Target, DNA-directed RNA polymerase subunit beta from Rothia (possibly one domain of it): MSERERAETAQTQPEQQTQPEAQNQPEVGSQPGGLTPVERRILEVERRRFKHQGSKEKAIIAAGFTPIAYYQRLNVMLDDERVRAAAPQIIDVLRARRDTD
Starting binder, an antibody Fv with heavy chain (HC) and light chain (LC): VH: EVQLVESGGGLVQPGGSLRLSCAASGFTIRNYFIHWVRQAPGKGLEWVASIYLGYGVTYYADSVKGRFTISADTSKNTAYLQMNSLRAEDTAVYYCARLDYYFNIGKWESYWGQGTLVTVSS VL: DIQMTQSPSSLSASVGDRVTITCRASQSILNNLAWYQQKPGKAPKLLIYSASSRPSGVPSRFSGSRSGTDFTLTISSLQPEDFATYYCQQYYIFPLTFGQGTKVEIK

Backbone model:
């Protein structure tokens, strides 16, 4: 199956959180004030605390992403004012963490 | 245009240290994973380390954990690989790469530097 | 860790031949597989991503396919510039891992 391709092949709904086909689906529609399902899943992972990086990686996979796609999507979300308006507390925390390096 | 230029390779004795640099242009490194991939003479490609600076996430191959440290400096738009306790088996050409996933179009891209040679021998 | 087992390690072929190279993942990676071409002294070049997608600028004679954990790179009609070493790479989870490579040589 094609890794990131709603645009290349029609794909069935992911059956479980471990299916990374979600990261290949163009999900950005006209969502004027809310979070898309993809954005919501990413922020749900970010709201959790993890003792180990391996545990976070498993959660990322279970949410339907590879780590590379996940963090690149999250970085785009952090600069999106629509996303911040929908989830200001977590976005502001994540922006502050990113900006301190 | 996206460019990555490695530097800092050279000859070093076993147990020594080197710091490799990956100077990036055409993009801001904070927004992307930067990877180090090495290739021993006549051998295949081996992933070494990755950093996503925008969130401080790093990953290392088991063969280098505890000896190598990947980092980046956004003010210089440069990623680094600090290599300590070097061994003969670390001898390789070291490439830095940007391996991207563009979620909104489902597309993957890669950009590579030309590599820098590290030789570990007595 | 996910091991990528690539075969063959080398092959000899003539211009115009159809060439296939296979790569097997030790566990499911879905479509999270790339193929690279590398010529001596050069950095790798991306040929295929997402198991079967071809980047802009890559000739249509290169194609990729997946069946479960088995992945195939096909060159439908080998050209003189295709003599190189080819690598598969999974990017599903860290550590990122490559196949051992397939050297395609002129017969």

Residues were numbered sequentially along each chain. The structures and the outcomes alike were computed, not measured: a model generated the interfaces, and the effects on binding were predicted from them.

The starting binder sat on a largely helical face of the target. HC Phe33, in CDR-H1, packed against target Ile68 and Tyr71, while HC Tyr52, Tyr55 and Val57, in CDR-H2, also lay on Tyr71. The CDR-H3 loop reached target Gln23, Asn24, Ala69, Gln72 and Arg73. On the light chain, CDR-L3 covered target Ile61, Pro67 and Ile68 with Tyr92, Ile93, Phe94 and Leu96. Each step below was compared with the parent sequence, the best design up to that point.

Following glutamine in place of HC Phe33 and asparagine in place of LC Ser50, the complex was predicted to show severely impaired binding, so the parent sequence stayed as it was. Phe33 had rested on target Ile68 and Tyr71; Ser50 had only grazed Asn24. Neither new side chain could be placed reliably. Polar glutamine was probably a poor replacement for an aromatic ring on this greasy patch, though the two swaps were not separated.

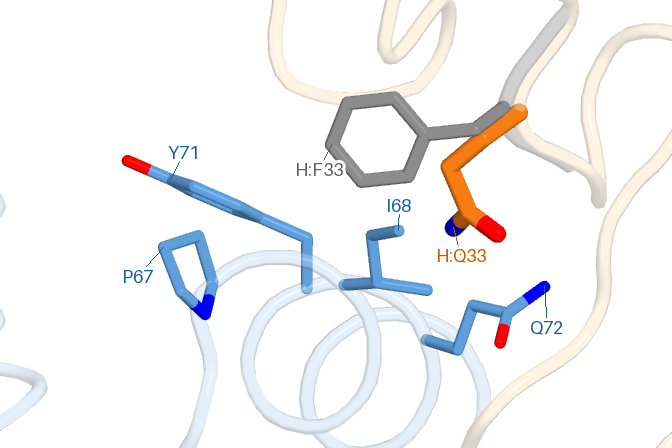
Glutamine in place of HC Phe33, laid onto the earlier pose, with the old side chain in gray, the new one in orange and target Pro67, Ile68, Tyr71 and Gln72 in blue. Only one of the repeated predictions is pictured each time, with dashes for its possible hydrogen bonds; the text counts only contacts that most of the models share.

With the parent sequence as the baseline, serine in place of HC Tyr55 and phenylalanine in place of LC Leu96 were predicted to lower affinity sharply, and neither was kept. Tyr55 had packed on target Tyr71 and hydrogen-bonded to Glu46 and Arg97, and Leu96 had packed on Ile68. The new contacts were unreliable. Serine was probably too small to replace the tyrosine's broad contact, but the share owed to Leu96 remained unknown.

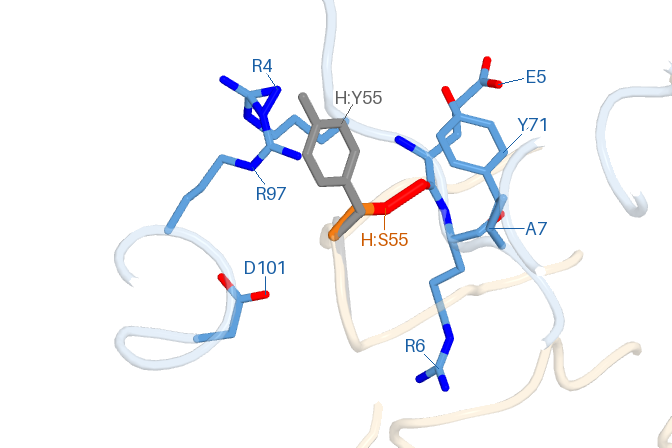
Serine in place of HC Tyr55, with target Arg4, Glu5, Arg6, Ala7, Tyr71, Arg97 and Asp101.

The effect of arginine in place of LC Asn32, in CDR-L1, was predicted to be detrimental, and the parent sequence was retained. Asn32 had hydrogen-bonded to target Gln23. Arginine kept that bond and added packing on Gln23 and Thr66, while the modelled pose shifted. The listed contacts did not explain the loss.

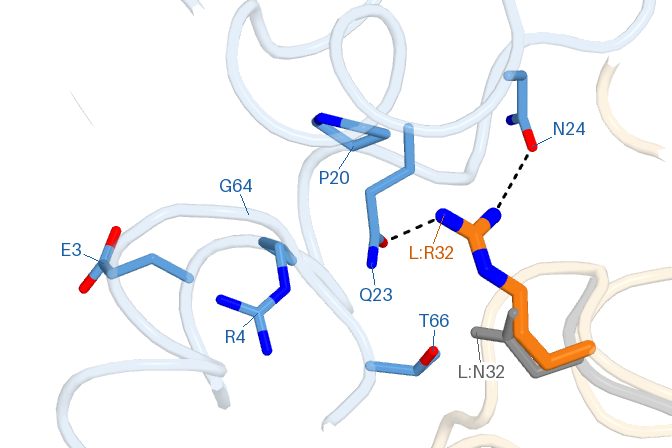
Arginine in place of LC Asn32, with target Glu3, Arg4, Pro20, Gln23, Asn24, Gly64 and Thr66.

The complex carrying arginine in place of HC Leu99 and phenylalanine in place of LC Leu30 was predicted to be looser than with the parent sequence, which was left unchanged. Leu99, in CDR-H3, had made slight contact with target Ile68, and Leu30, in CDR-L1, had packed on Pro20. Neither replacement had a dependable position. A charge beside Ile68 may have been costly, but the pair could not be untangled.

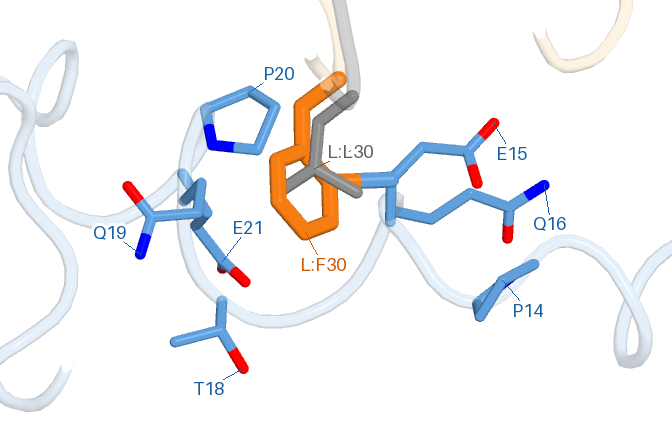
Phenylalanine in place of LC Leu30, with target Pro14, Glu15, Gln16, Thr18, Gln19, Pro20 and Glu21.

Tyrosine in place of HC Phe33 and proline in place of LC Ser50 made binding far weaker by prediction, and both were dropped. Phe33 had again been the residue on target Ile68 and Tyr71, with Ser50 just touching Asn24. The model settled on no trustworthy placement for either newcomer. Tyrosine kept the ring but added a polar hydroxyl, which may have been unwelcome against Ile68; the proline could also have contributed.

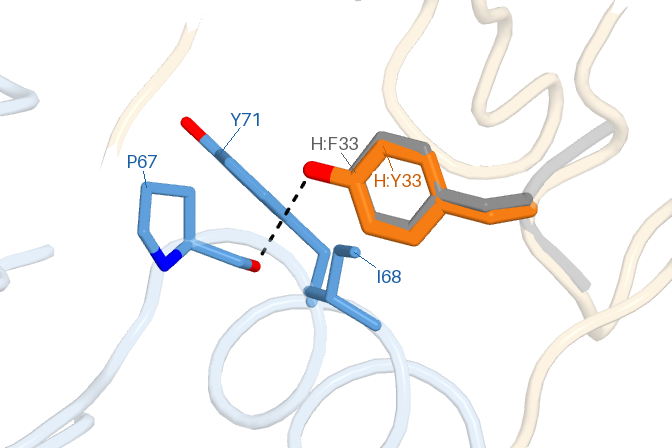
Tyrosine in place of HC Phe33, with target Pro67, Ile68 and Tyr71.

Following valine in place of HC Phe103 and glutamate in place of HC Asn104, the complex was predicted to show improved binding, and both swaps entered the parent sequence. In CDR-H3, Phe103 had packed on target Gln23 and Arg73, whereas Val103 made only light contacts, including Ala69 and Arg73. Glu104 formed a salt bridge with Arg73, despite lying near the like-charged Glu27. The pose shifted, and HC Tyr102 gained packing on Gln72. The new charge pairing probably helped, though valine's part was not isolated.

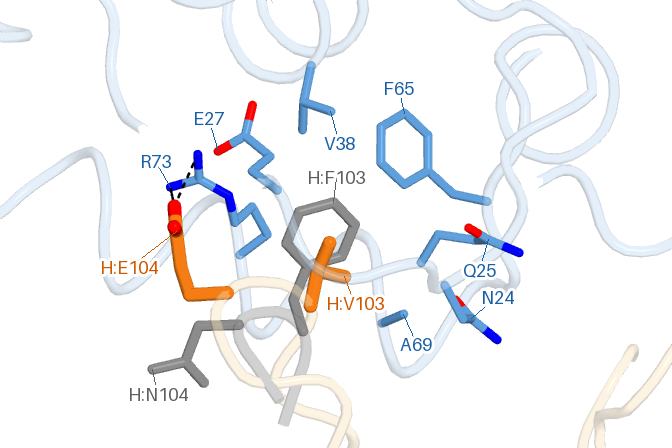
Valine in place of HC Phe103 and glutamate in place of HC Asn104, with target Asn24, Gln25, Glu27, Val38, Phe65, Ala69 and Arg73.

With the new parent sequence as the baseline, tryptophan in place of HC Gly54 and glutamate in place of LC Phe94 were predicted to lower affinity greatly, and neither was carried forward. Gly54, in CDR-H2, had brushed target Arg97 and Arg98; LC Phe94 had packed on Pro67 and Ile68. Both replacements lacked a reliable pose. A charged side chain was probably ill suited to the Pro67 and Ile68 surface, but the bulky tryptophan may also have done harm.

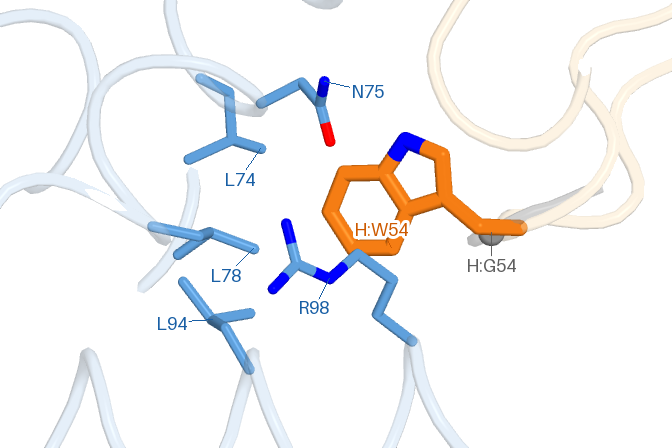
Tryptophan in place of HC Gly54, with target Leu74, Asn75, Leu78, Leu94 and Arg98.

The effect of phenylalanine in place of HC Tyr32 and isoleucine in place of HC Phe33 was predicted to be detrimental, so the parent sequence did not change. Phe32 still packed on target Gln72, as Tyr32 had, and Ile33 still reached Ile68 and Tyr71. The pose shifted, and HC Tyr55 and Asp100 even gained packing. The contacts therefore gave no clear reason for the loss.

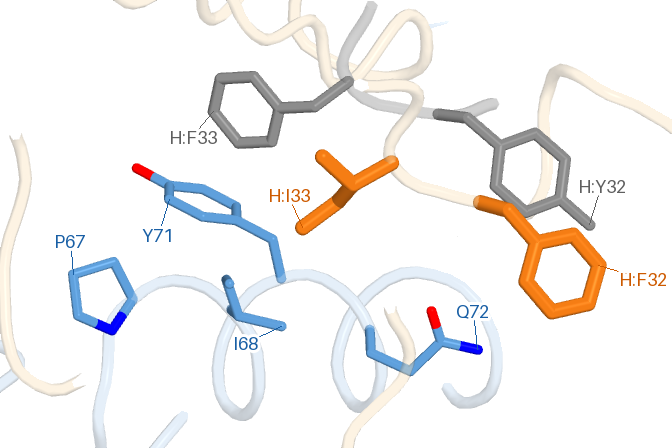
Phenylalanine in place of HC Tyr32 and isoleucine in place of HC Phe33, with target Pro67, Ile68, Tyr71 and Gln72.

The complex carrying phenylalanine in place of HC Tyr55 was predicted to be far tighter than with the parent sequence, and the swap was adopted. Tyr55 had packed on target Tyr71, Leu74 and Arg97. Phe55 kept Tyr71 and Leu74, left Arg97, and added Asn75 and Leu78. This came with a pose shift and the loss of HC Arg30 packing on Arg98 and of the HC Tyr52 hydrogen bond to Asn75. Removing the polar hydroxyl probably suited the ring to the leucines.

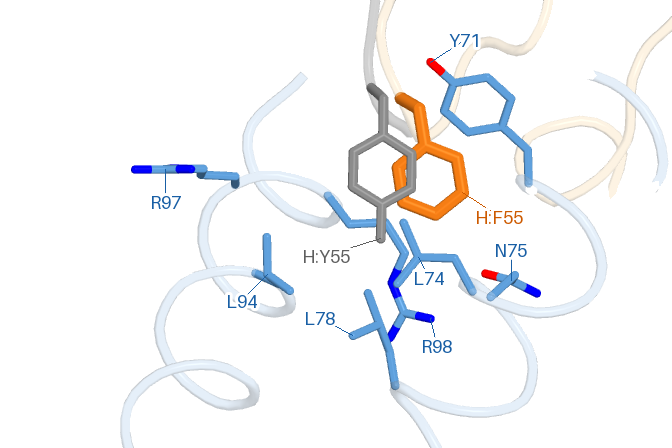
Phenylalanine in place of HC Tyr55, with target Tyr71, Leu74, Asn75, Leu78, Leu94, Arg97 and Arg98.

Histidine in place of HC Tyr102 made binding no different by prediction, and it was not kept. Tyr102 had packed on target Gln72, while His102 held no lasting contact. Elsewhere, HC Arg30, Tyr59 and Tyr101 gained packing on Asp99, Glu57 and Gln25, which may have offset the loss.

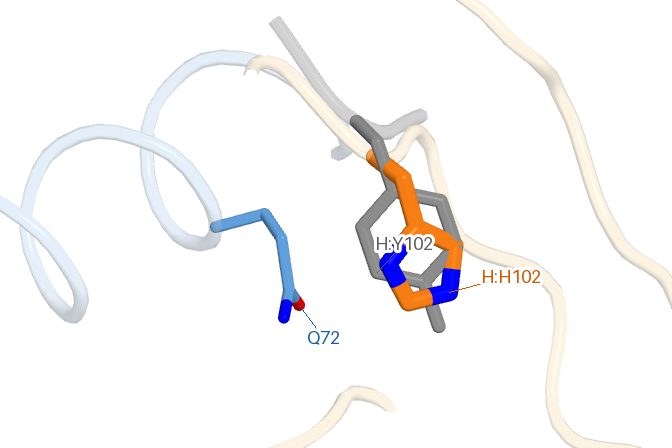
Histidine in place of HC Tyr102, with target Gln72.

Following alanine in place of HC Tyr101 and threonine in place of HC Ile105, the complex was predicted to show improved binding, and both became part of the parent sequence. Tyr101 had packed on target Asn24 and Ala69, with its side chain hydrogen-bonded to the Asn24 backbone. Ala101 instead packed on Ile68 and Ala69, and its own backbone hydrogen-bonded to Gln72. Position 105 made only marginal contact before and after. The pose shifted and HC Val103 gained Phe65. The smaller alanine probably allowed a closer fit, though threonine's effect was not tested alone.

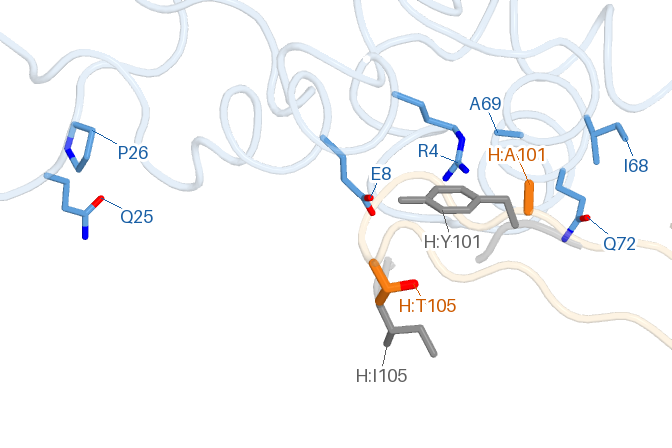
Alanine in place of HC Tyr101 and threonine in place of HC Ile105, with target Arg4, Glu8, Gln25, Pro26, Ile68, Ala69 and Gln72.

With this parent sequence as the baseline, glutamate in place of HC Arg30 and threonine in place of HC Phe55 were predicted to lower affinity drastically, and both were discarded. Arg30 had formed a salt bridge with target Asp101 and a hydrogen bond to the Arg98 backbone; Phe55 had packed on Tyr71, Leu74, Asn75 and Leu78. No sound pose emerged for the replacements. The pair probably lost both a charge attraction and an aromatic contact, in unknown proportions.

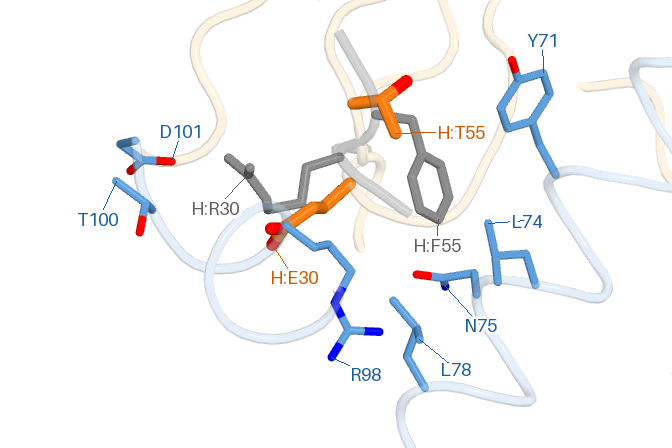
Glutamate in place of HC Arg30 and threonine in place of HC Phe55, laid onto the earlier pose, with target Tyr71, Leu74, Asn75, Leu78, Arg98, Thr100 and Asp101.

The effect of histidine in place of LC Leu30 was predicted to be neutral, and leucine stayed. Leu30 no longer had a stable target contact in this parent sequence. His30 hydrogen-bonded to target Glu15 as the pose shifted, but that one polar contact apparently added little.

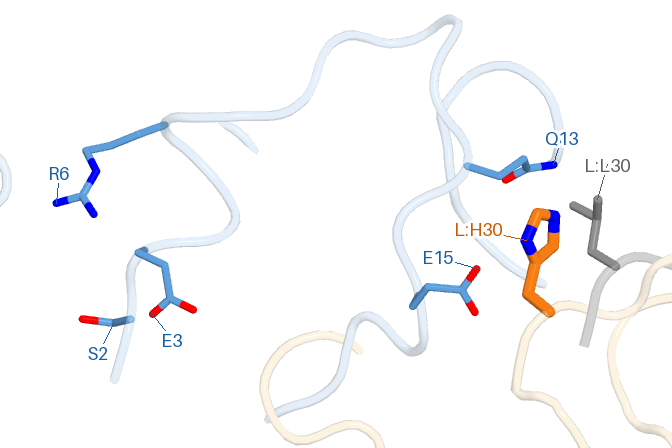
Histidine in place of LC Leu30, with target Ser2, Glu3, Arg6, Gln13 and Glu15.

The complex carrying alanine in place of HC Gly106 and glutamine in place of LC Tyr92 was predicted to be no different from the parent sequence, which was kept. Position 106 had no firm contact either way. Tyr92 had packed on target Ile61, which Gln92 merely skimmed along with Thr66 and Pro67. After a pose shift, HC Tyr52 gained Gln72 and Asn75 and LC Asn32 gained Thr66, perhaps compensating.

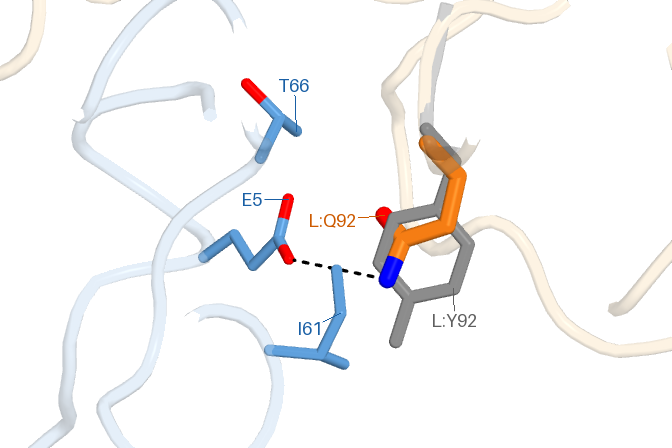
Glutamine in place of LC Tyr92, with target Glu5, Ile61 and Thr66.

Asparagine in place of HC Tyr59 made binding no different by prediction, and tyrosine was retained. Tyr59, in CDR-H2, had packed on target Gln53; Asn59 hydrogen-bonded to it instead. One polar contact probably made up for the lost packing.

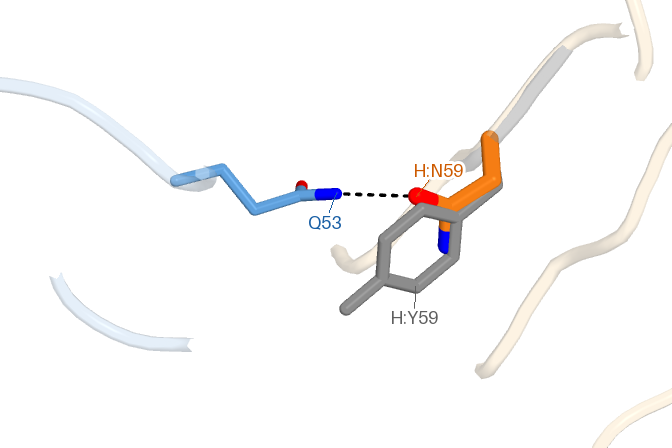
Asparagine in place of HC Tyr59, with the old binder laid onto the new pose and target Gln53 shown.

Following methionine in place of HC Phe33 and serine in place of HC Gly106, the complex was predicted to show unchanged binding, and neither swap was carried forward. Met33 kept target Ile68 but lost Tyr71, and Ser106 made a faint contact with Gln16. The pose shifted, with HC His35 gaining Ile68 and HC Tyr52 gaining Gln72. Methionine's hydrophobic side chain probably preserved enough of the greasy contact.

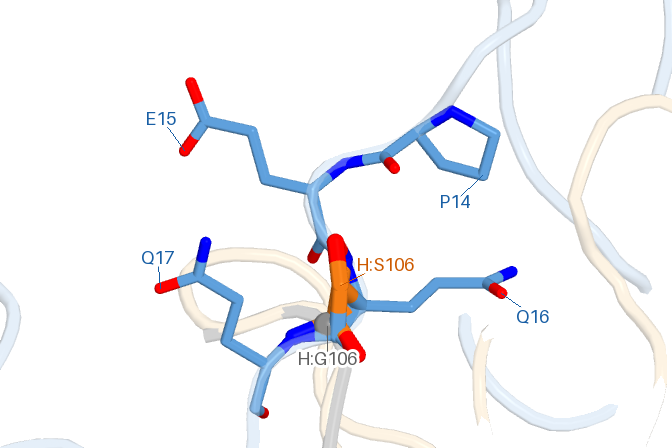
Serine in place of HC Gly106, with the old binder laid onto the new pose and target Pro14, Glu15, Gln16 and Gln17 shown.

With the same parent sequence as the baseline, histidine in place of LC Asn32 was predicted to keep affinity level, and asparagine remained. Asn32 had barely met target Thr66. His32 packed on Thr66 and Arg4 and hydrogen-bonded to Arg4, yet these extra contacts brought no predicted gain, for reasons the model did not show.

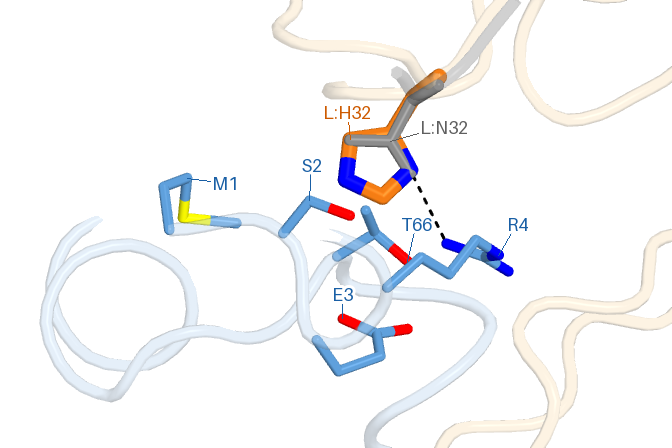
Histidine in place of LC Asn32, with target Met1, Ser2, Glu3, Arg4 and Thr66.

The best design was therefore the parent sequence set when Ala101 and Thr105 were adopted. It also carried Phe55, Val103 and Glu104, all on HC, and was predicted to bind far better than the starting binder.
Final binder: VH: EVQLVESGGGLVQPGGSLRLSCAASGFTIRNYFIHWVRQAPGKGLEWVASIYLGFGVTYYADSVKGRFTISADTSKNTAYLQMNSLRAEDTAVYYCARLDAYVETGKWESYWGQGTLVTVSS VL: DIQMTQSPSSLSASVGDRVTITCRASQSILNNLAWYQQKPGKAPKLLIYSASSRPSGVPSRFSGSRSGTDFTLTISSLQPEDFATYYCQQYYIFPLTFGQGTKVEIK

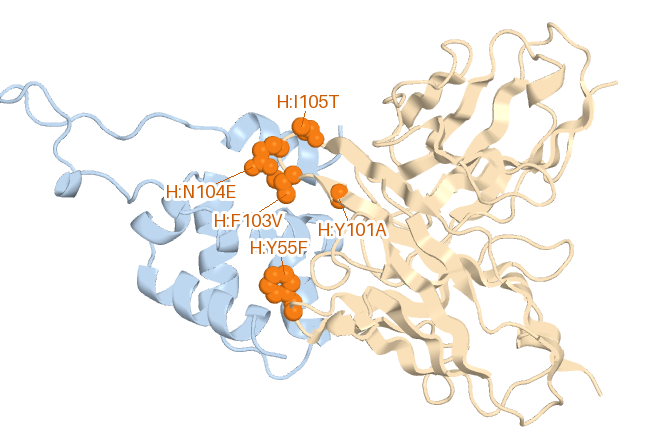
The whole final complex, with the target in pale blue, the binder in pale orange and the side chains that differ from the start as orange spheres.

The predictions favored a hydrophobic core flanked by well-placed charges. HC position 55 carried the clearest lesson: phenylalanine over target Tyr71, Leu74, Asn75 and Leu78 was preferred to tyrosine, and the small polar serine and threonine appeared only in pairs that fared far worse. HC position 33 wanted a hydrophobic side chain on Ile68; phenylalanine served well and methionine was tolerated, while glutamine, tyrosine and isoleucine came in losing pairs. LC Phe94 and Leu96 covered the Pro67 and Ile68 area, where a charge is best avoided, although neither position was tested alone.

In CDR-H3, small Ala101 and Val103 fitted around Ala69, and Glu104 answered Arg73, but each arrived with a partner. HC Arg30 suited Asp101, and reversing its charge looked risky. HC positions 59 and 102 and LC position 30 accepted the single polar swaps tried in the improved parent sequences. LC position 32 accepted histidine, whereas arginine had been unfavorable in the starting binder. Across the site, extra contacts alone did not guarantee better predicted binding.